# Side-chain changes in a minibinder against a Cupriavidus phage ABA sandwich domain-containing protein

Target sequence: MMEPASVEEIVMIEAAARAAGYEVRRYRVRDLEVVHVGVGDQWALFDPRRHDGDAYRLLVDCKLSLRVGTKHAVATAWPGDRALDCFEDVGENPAAAGRMAITRAAAALHEHRSKEAA

Starting binder sequence: SEADRLASQIARFIREGDDDPEDQEMIRQVHSHMHPMFSRESRRKLRAVLKAYAGRSRLAAELLAELDAN

The predicted pose of the binder on its target:
Amino acid sequence: MMEPASVEEIVMIEAAARAAGYEVRRYRVRDLEVVHVGVGDQWALFDPRRHDGDAYRLLVDCKLSLRVGTKHAVATAWPGDRALDCFEDVGENPAAAGRMAITRAAAALHEHRSKEAA
Amino acid sequence: SEADRLASQIARFIREGDDDPEDQEMIRQVHSHMHPMFSRESRRKLRAVLKAYAGRSRLAAELLAELDAN
């Protein structure tokens, strides 16, 4: 079940997809914006905050680390020798905290790479 | 920024007084990685909290020492 994403959330999801090297497109569906990524010749919905498979692909493709503890989840991106950590409170749903941390870390990796390319 | 968001989360963790060893180690690791990227304002705010709790929290004292060393 899909919930609306804020502008900030859409931008984060797009940045995460770009860090993974995906082709990225934003679509409008009934006044809601969603992000699609290229899969072969087709476009697929992409929301790593809500879907385990999307988050797992980010983890693999961006070579992130994830640690989910009792009260906190941390995902880490590793540009060069540097660690970029992203931290989430584990509320009622540890998997959701893990997915959010992964999404933030992938987005942070993209932001880091963008600044270095400039 | 994620670094500034993190500084705020560390401060909250310290105030809450959580002594779970796993969470404390995660906080220590994250602080070690990210404190160089805190903005001046976030660093100031976090330092104030760490200083206030250093006498009763070993973690706060350790983080304060790391922050002041850099």

The target was a phage ABA sandwich domain-containing protein from Cupriavidus, and the site lay mostly on its β-strands and their adjoining loops. Target His72, Val74, Leu84 and Phe87 offered rings and nonpolar surface, among the charged side chains of Arg67, Lys71, Arg82, Asp85, Glu88 and Asp89. A neighboring target helix supplied Arg104.

The 70-residue binder met this surface with its first two helices and the loop between them. Each mutant was made from the best design so far, called the incumbent, and compared with it. All structures and binding effects described here came from calculation, not experiment.

## Val30→Ala

Shortening Val30 to alanine, in the binder's second helix, was predicted to be highly advantageous. Valine had rested on target Val74 and Asp85, whereas alanine lay against Asp85 and Phe87. Farther along the helix, binder Glu22 gained a salt bridge to target Arg67. The smaller side chain may have let the helix settle more comfortably onto the strands, and alanine also suits a helix better than β-branched valine does. This mutant became the incumbent.

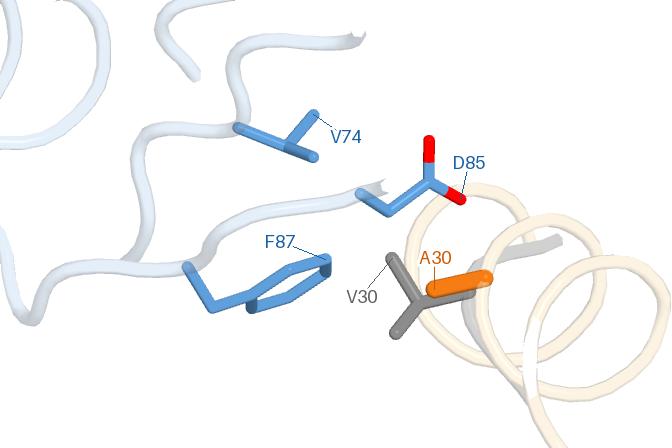
Val30→Ala beside target Val74, Asp85 and Phe87, with the old side chain in gray, the new one in orange and target residues in blue. The close-ups each come from a single predicted structure, whose polar contacts are dashed; a bond that most other predictions lack is treated as absent in the text.

## Asp68→Glu

The Asp68→Glu change in the binder's fourth helix was predicted to be tolerated, with no real gain. Neither side chain made a lasting contact with the target, so adding a methylene group while keeping the charge presumably mattered little. The incumbent stayed.

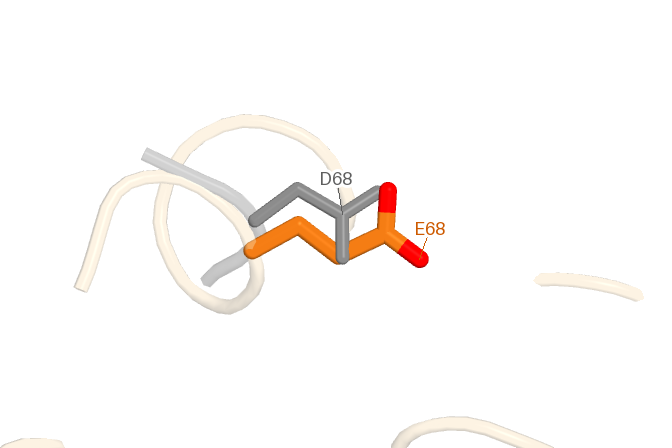
Asp68→Glu, with no target residue near enough to be drawn.

## Leu6→Glu

The calculation strongly disfavored Leu6→Glu, in the binder's first helix. Leucine had packed against target Phe87, and with glutamate the binder could no longer be placed reliably on the target. A carboxylate is costly to remove from water and probably made a poor partner for that ring. Leucine was kept.

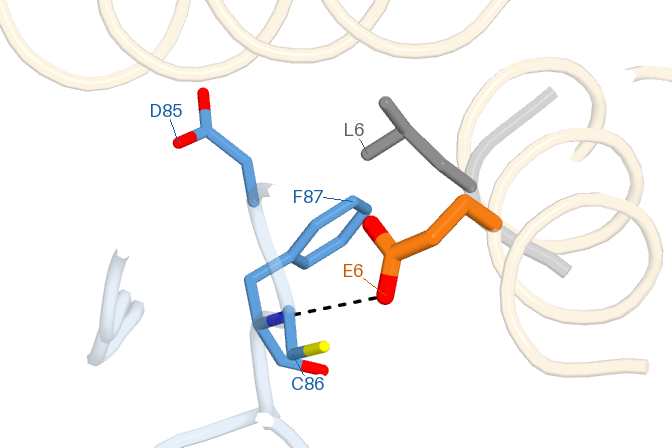
Leu6→Glu near target Asp85, Cys86 and Phe87.

## Glu22→Val

Early in the binder's second helix, Glu22→Val was predicted to be severely damaging. Glutamate had formed the salt bridge with target Arg67, which valine cannot make, and the mutant had no well-defined bound position. The charge pair may have helped to anchor this end of the helix. The change was discarded.

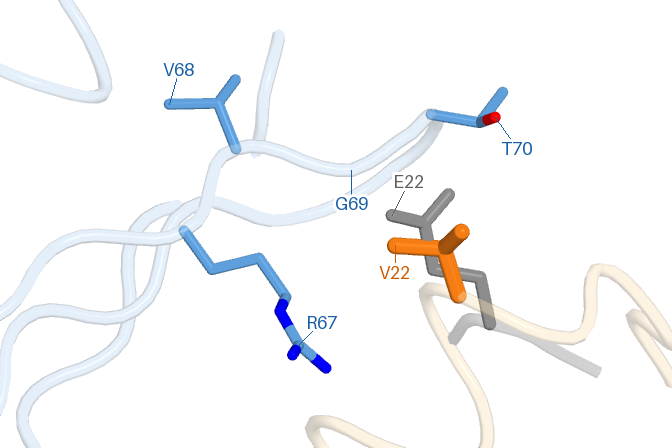
Glu22→Val with target Arg67, Val68, Gly69 and Thr70.

## Glu25→Gln

One turn along the same helix, Glu25→Gln came out as neutral in the calculation. Both glutamate and its uncharged amide counterpart only grazed target Arg67. An acid near an arginine evidently need not contribute much when the two do not form a steady pair. The incumbent was unchanged.

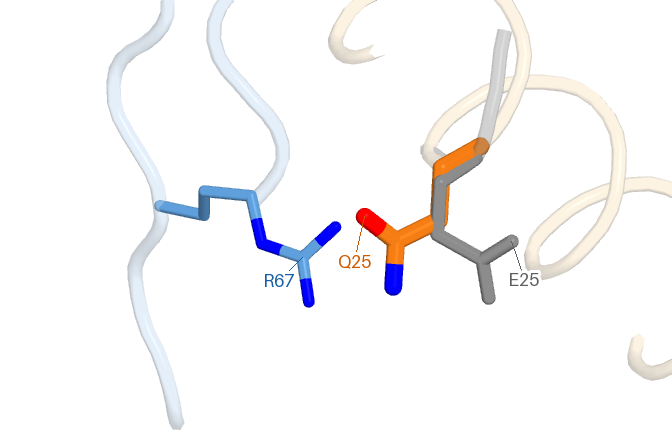
Glu25→Gln next to target Arg67.

## Leu6→Lys

The binder's Leu6→Lys mutant was predicted to be very damaging and was dropped. Where leucine had covered target Phe87, lysine gave no dependable model of the complex. Since both charges had now fared badly here, the likeliest explanation was the loss of a hydrophobic partner for the ring.

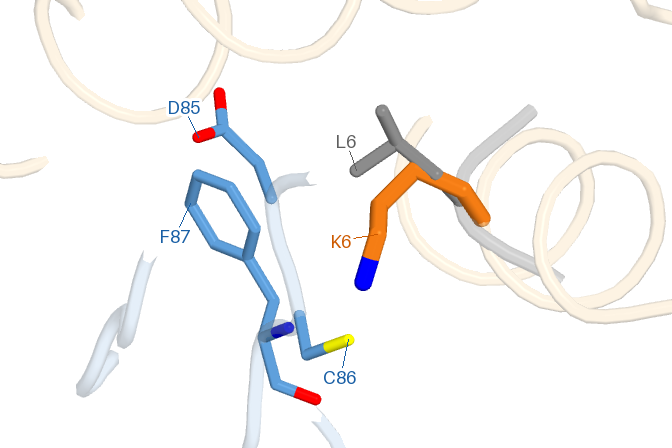
Leu6→Lys near target Asp85, Cys86 and Phe87.

## Ala30→Tyr

Placing an aromatic ring in the binder's second helix with Ala30→Tyr was disfavored by the calculation. Tyrosine lay on target Val74, giving up alanine's contacts with Asp85 and Phe87. Binder Met26 reached target Gly69, but binder Gln9 lost its hydrogen bond to the backbone of target Phe87, and binder Ile27 lost its packing on that residue. The bridge from binder Glu22 to target Arg67 also disappeared.

Such scattered losses suggested that the bulky ring had shifted the binder. Alanine, the smallest of the three residues seen here, was retained.

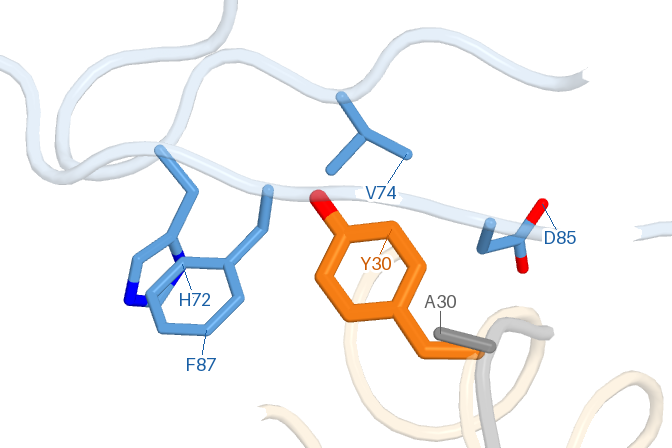
Ala30→Tyr among target His72, Val74, Asp85 and Phe87.

## Met34→Gly

Met34→Gly, farther along the binder's second helix, was predicted to be damaging. Methionine had lain across target Leu84 and Asp85, while glycine scarcely reached Ala83. Binder Met26 also lost contact with target Ala73. Removing the side chain probably cost useful packing, and the change was not kept.

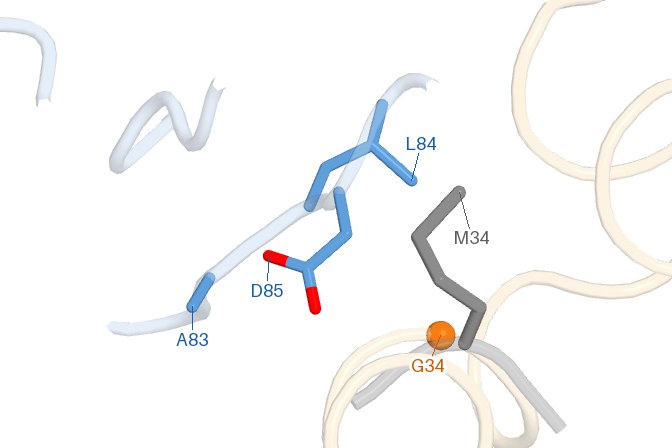
Met34→Gly beside target Ala83, Leu84 and Asp85.

## Gln9→Glu

In the binder's first helix, Gln9→Glu was predicted to be tolerated. Glutamine had packed against target Phe87 and hydrogen-bonded to its backbone. Glutamate did neither and sat near the like charge of target Asp89. Elsewhere, binder Asp20 gained a hydrogen bond to target Thr70, and binder Asp23 gained packing on that threonine and a hydrogen bond to the backbone of target Lys71. These gains may have offset the local losses. The incumbent kept its place.

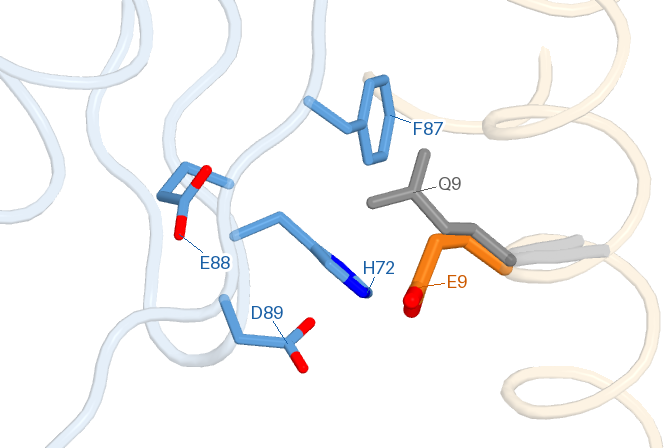
Gln9→Glu with target His72, Phe87, Glu88 and Asp89.

## Met34→Ala

The calculation heavily disfavored the binder's Met34→Ala change, and methionine stayed. Without its packing on target Leu84 and Asp85, no convincing bound arrangement emerged. Alanine forms helices readily, so the missing side-chain reach was a likelier cause than a weakened helix. The contacts did not explain why alanine fared worse than glycine.

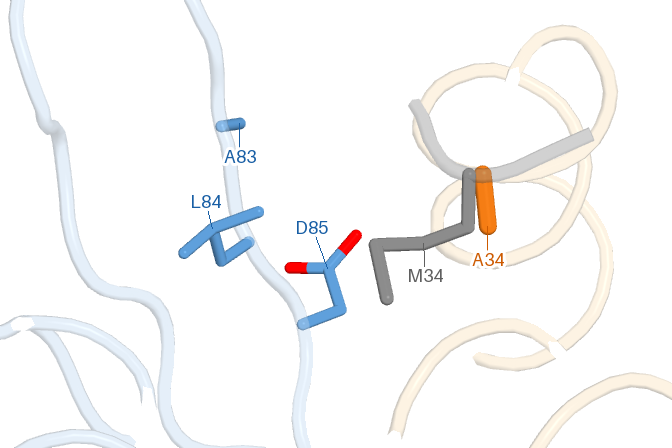
Met34→Ala beside target Ala83, Leu84 and Asp85.

## Glu22→Ser

Glu22→Ser in the binder was predicted to be highly damaging. Serine could not replace the salt bridge to target Arg67, and the mutant's position on the target was uncertain. A small polar residue had served no better than valine, which pointed to a need for glutamate's charge, its length or both. The incumbent stood.

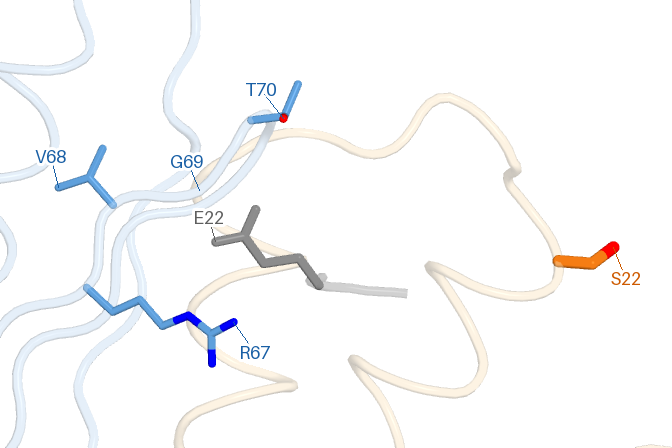
Glu22→Ser, laid onto the earlier design's pose, with target Arg67, Val68, Gly69 and Thr70.

## Met34→Asn

The binder's Met34→Asn mutant was strongly disfavored by the calculation and set aside. Asparagine hydrogen-bonded to both the backbone and the side chain of target Asp85, and binder Met26 gained contact with target Gly69. However, methionine's packing on target Leu84 and Asp85 was gone. Interface hydrogen bonds largely replace bonds to water, so the new ones probably could not repay the loss of a long nonpolar side chain.

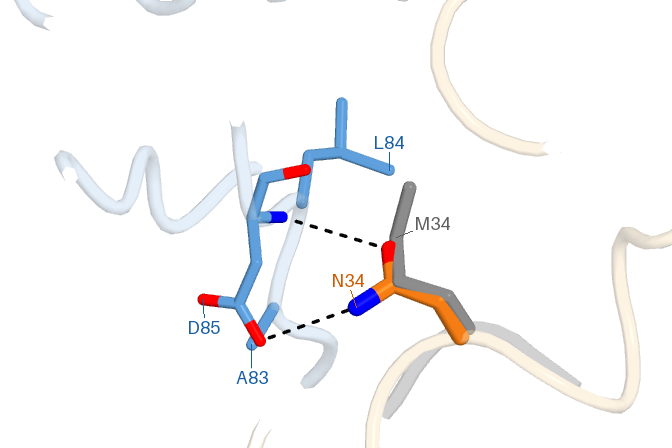
Met34→Asn beside target Ala83, Leu84 and Asp85.

## Asp23→Ser

Near the start of the binder's second helix, Asp23→Ser was strongly favored by the calculation. Aspartate had packed against target Lys71 and His72 and hydrogen-bonded to the histidine. Serine kept both interactions with target His72, while binder Asp20 took over the packing on target Lys71. Binder Glu22 also gained contact with target Gly69 and a hydrogen bond to the backbone of target Thr70.

The smaller residue apparently preserved the useful bond while letting its neighbors fit against the target loop. This mutant, carrying both Ala30 and Ser23, became the incumbent.

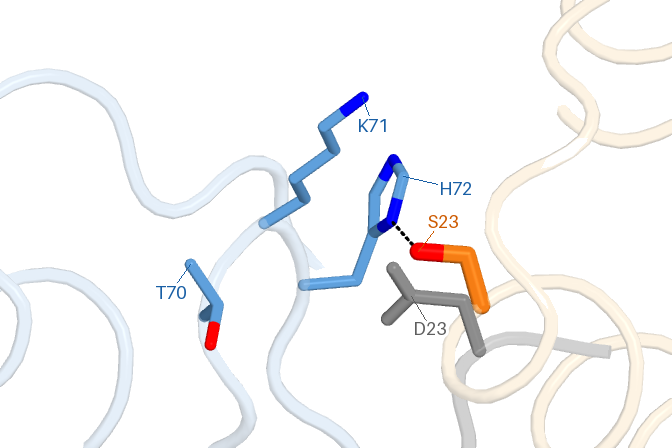
Asp23→Ser with target Thr70, Lys71 and His72.

## Met37→Arg

At the far end of the binder's second helix, Met37→Arg was predicted to make little difference. Arginine kept methionine's packing on target Arg82 and Leu84 and added hydrogen bonds to the backbone of target Arg82 and Ala83. Binder Ser32 and Pro36 also gained contacts with target Arg82. Either long side chain seemed able to supply the packing, and the extra contacts brought no computed benefit. The change was not carried forward.

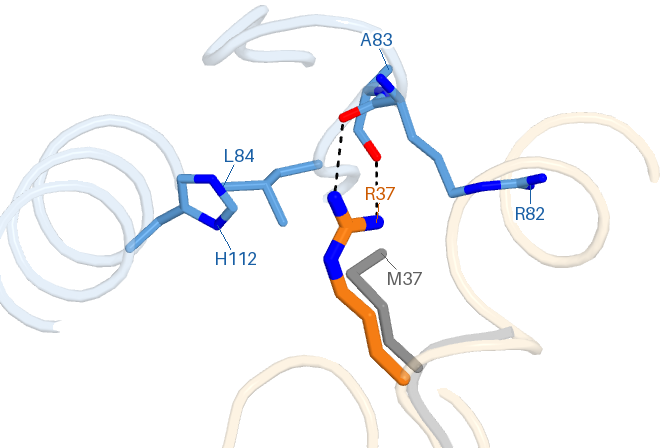
Met37→Arg among target Arg82, Ala83, Leu84 and His112.

## His33→Arg

His33→Arg, in the binder's second helix, was predicted to be damaging. Histidine had rested on target Ala83 and hydrogen-bonded to Asp85. Arginine kept the first contact and turned the second into a salt bridge. Binder Glu22 gained a hydrogen bond to target Thr70, and binder Met26 reached target Phe87. These contacts did not account for the decline, although ordering a flexible arginine may have carried a cost. Histidine was retained.

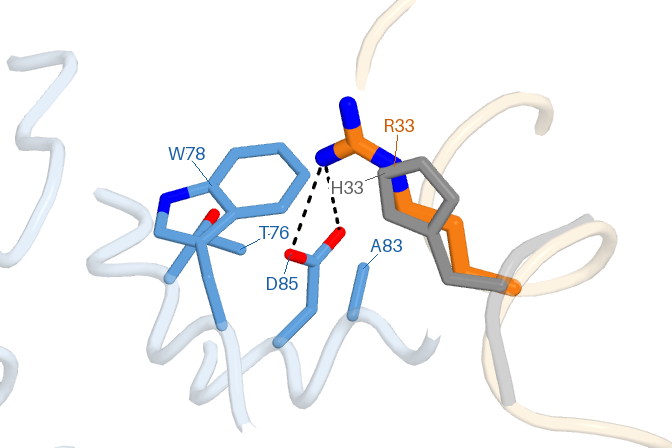
His33→Arg with target Thr76, Trp78, Ala83 and Asp85.

## His33→Ser

The calculation sharply disfavored His33→Ser at the same binder position, leaving the incumbent in place. Serine still touched target Ala83 and hydrogen-bonded to Asp85, so its partners alone offered no explanation. With both a longer and a shorter residue scoring below histidine, the size and shape of the ring plausibly mattered.

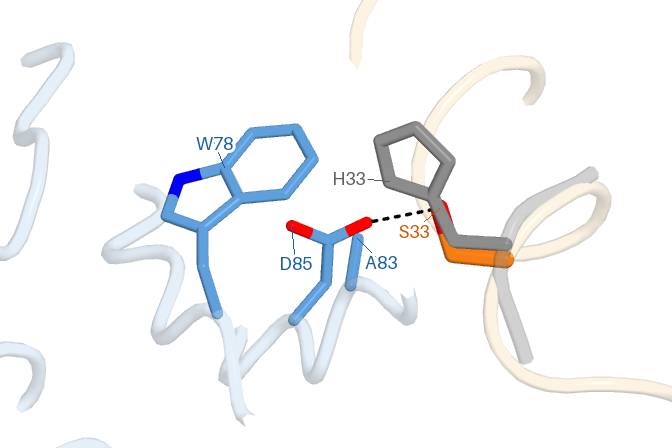
His33→Ser with target Trp78, Ala83 and Asp85.

## Phe13→Asn

In the binder's first helix, Phe13→Asn was predicted to be severely damaging. Phenylalanine had leaned on target His72, and the mutant could not be positioned with confidence. A small amide probably could not replace the broad aromatic surface, which may also have supported the binder's own fold. Phenylalanine stayed.

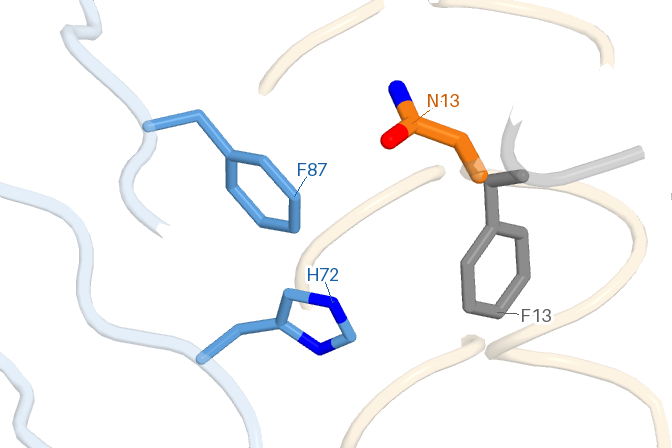
Phe13→Asn, laid onto the earlier design's pose, near target His72 and Phe87.

## Ser23→Gln

Lengthening the binder's side chain with Ser23→Gln was disfavored by the calculation. Serine had engaged only target His72. Glutamine hydrogen-bonded to target Thr70 and His72 and to the backbone of Lys71 and His72, and it packed against Lys71. Binder Asp18, Met26 and Ala30 gained packing as well.

However, binder Asp20 and Glu22 lost the target loop contacts that had arrived with serine. Like aspartate, glutamine may have taken up room that these neighbors used to better effect. Serine was kept.

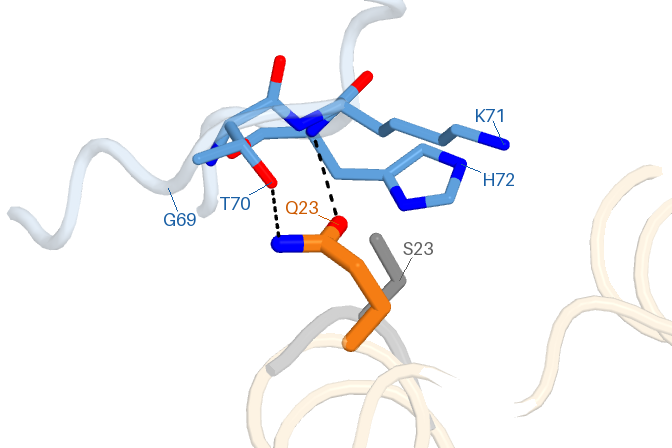
Ser23→Gln with target Gly69, Thr70, Lys71 and His72.

## Glu22→Val alongside Ser23

Made in the binder that now carried Ser23, Glu22→Val was again predicted to be highly damaging. Glutamate had bridged to target Arg67, packed against Gly69 and bonded to the backbone of Thr70. Valine merely brushed target Gly69, and binder Ser23 lost its packing on target His72. The new fit at the loop apparently still depended on glutamate, and the change was rejected.

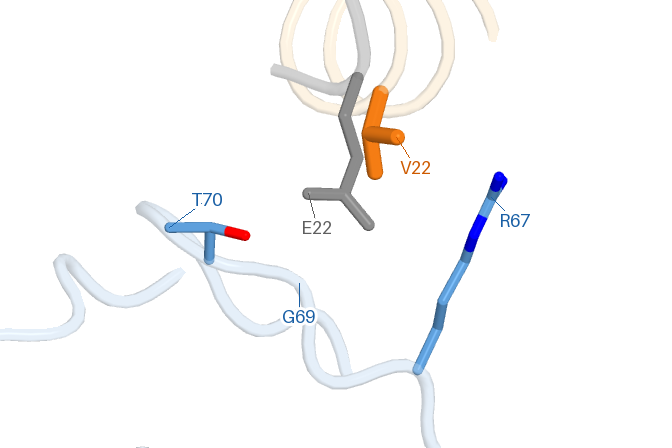
Glu22→Val near target Arg67, Gly69 and Thr70.

## The resulting design

The best design combined Val30→Ala and Asp23→Ser. The calculation favored it by a wide margin over the starting binder and modelled its interface with confidence.

Final binder sequence: SEADRLASQIARFIREGDDDPESQEMIRQAHSHMHPMFSRESRRKLRAVLKAYAGRSRLAAELLAELDAN

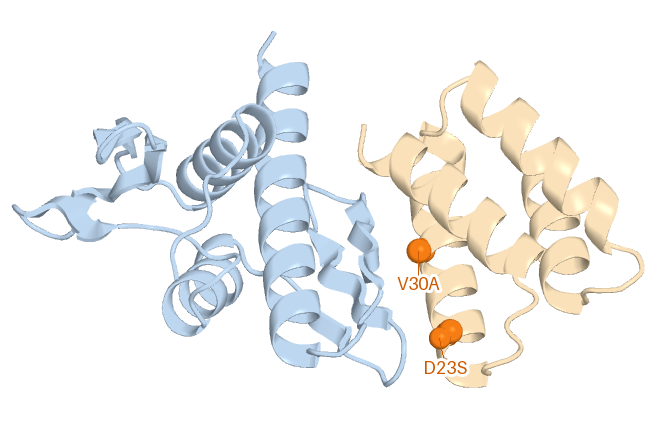
The whole final complex, with the target in pale blue, the binder in pale orange and the side chains that differ from the start as orange spheres.

## What the predictions favored at this site

On the binder's first helix, the predictions favored hydrophobic partners for the target's rings: Leu6 against target Phe87 and Phe13 against target His72. Binder Glu2, Arg5, Arg12 and the loop residue Asp18 formed salt bridges with target Arg104, Glu88, Asp89 and Lys71, respectively. Those binder positions were never varied, nor were the packing residues Met26 and Ile27, so their importance remained untested.

On the second helix, the predictions favored small residues at two positions: Ser23, hydrogen-bonded to target His72, and Ala30, which in the final model lay against target Asp85 and bonded to it through the binder's backbone. Other positions called for more reach. Binder Glu22 supplied a long acid for target Arg67, binder His33 a hydrogen-bonding ring for target Ala83 and Asp85, and binder Met34 a long nonpolar chain for target Leu84 and Asp85. Binder positions 9, 25, 37 and 68 each tolerated the one change tried.

The calculations argued against charge at binder position 6, a small polar residue at 13, loss of the acid at 22, extra bulk at 23 or 30, replacement of the ring at 33 and shortening at 34. Added hydrogen bonds were no guarantee of better predicted binding, and this target appeared to favor a close fit that preserved the binder's nonpolar packing and its salt bridge to target Arg67.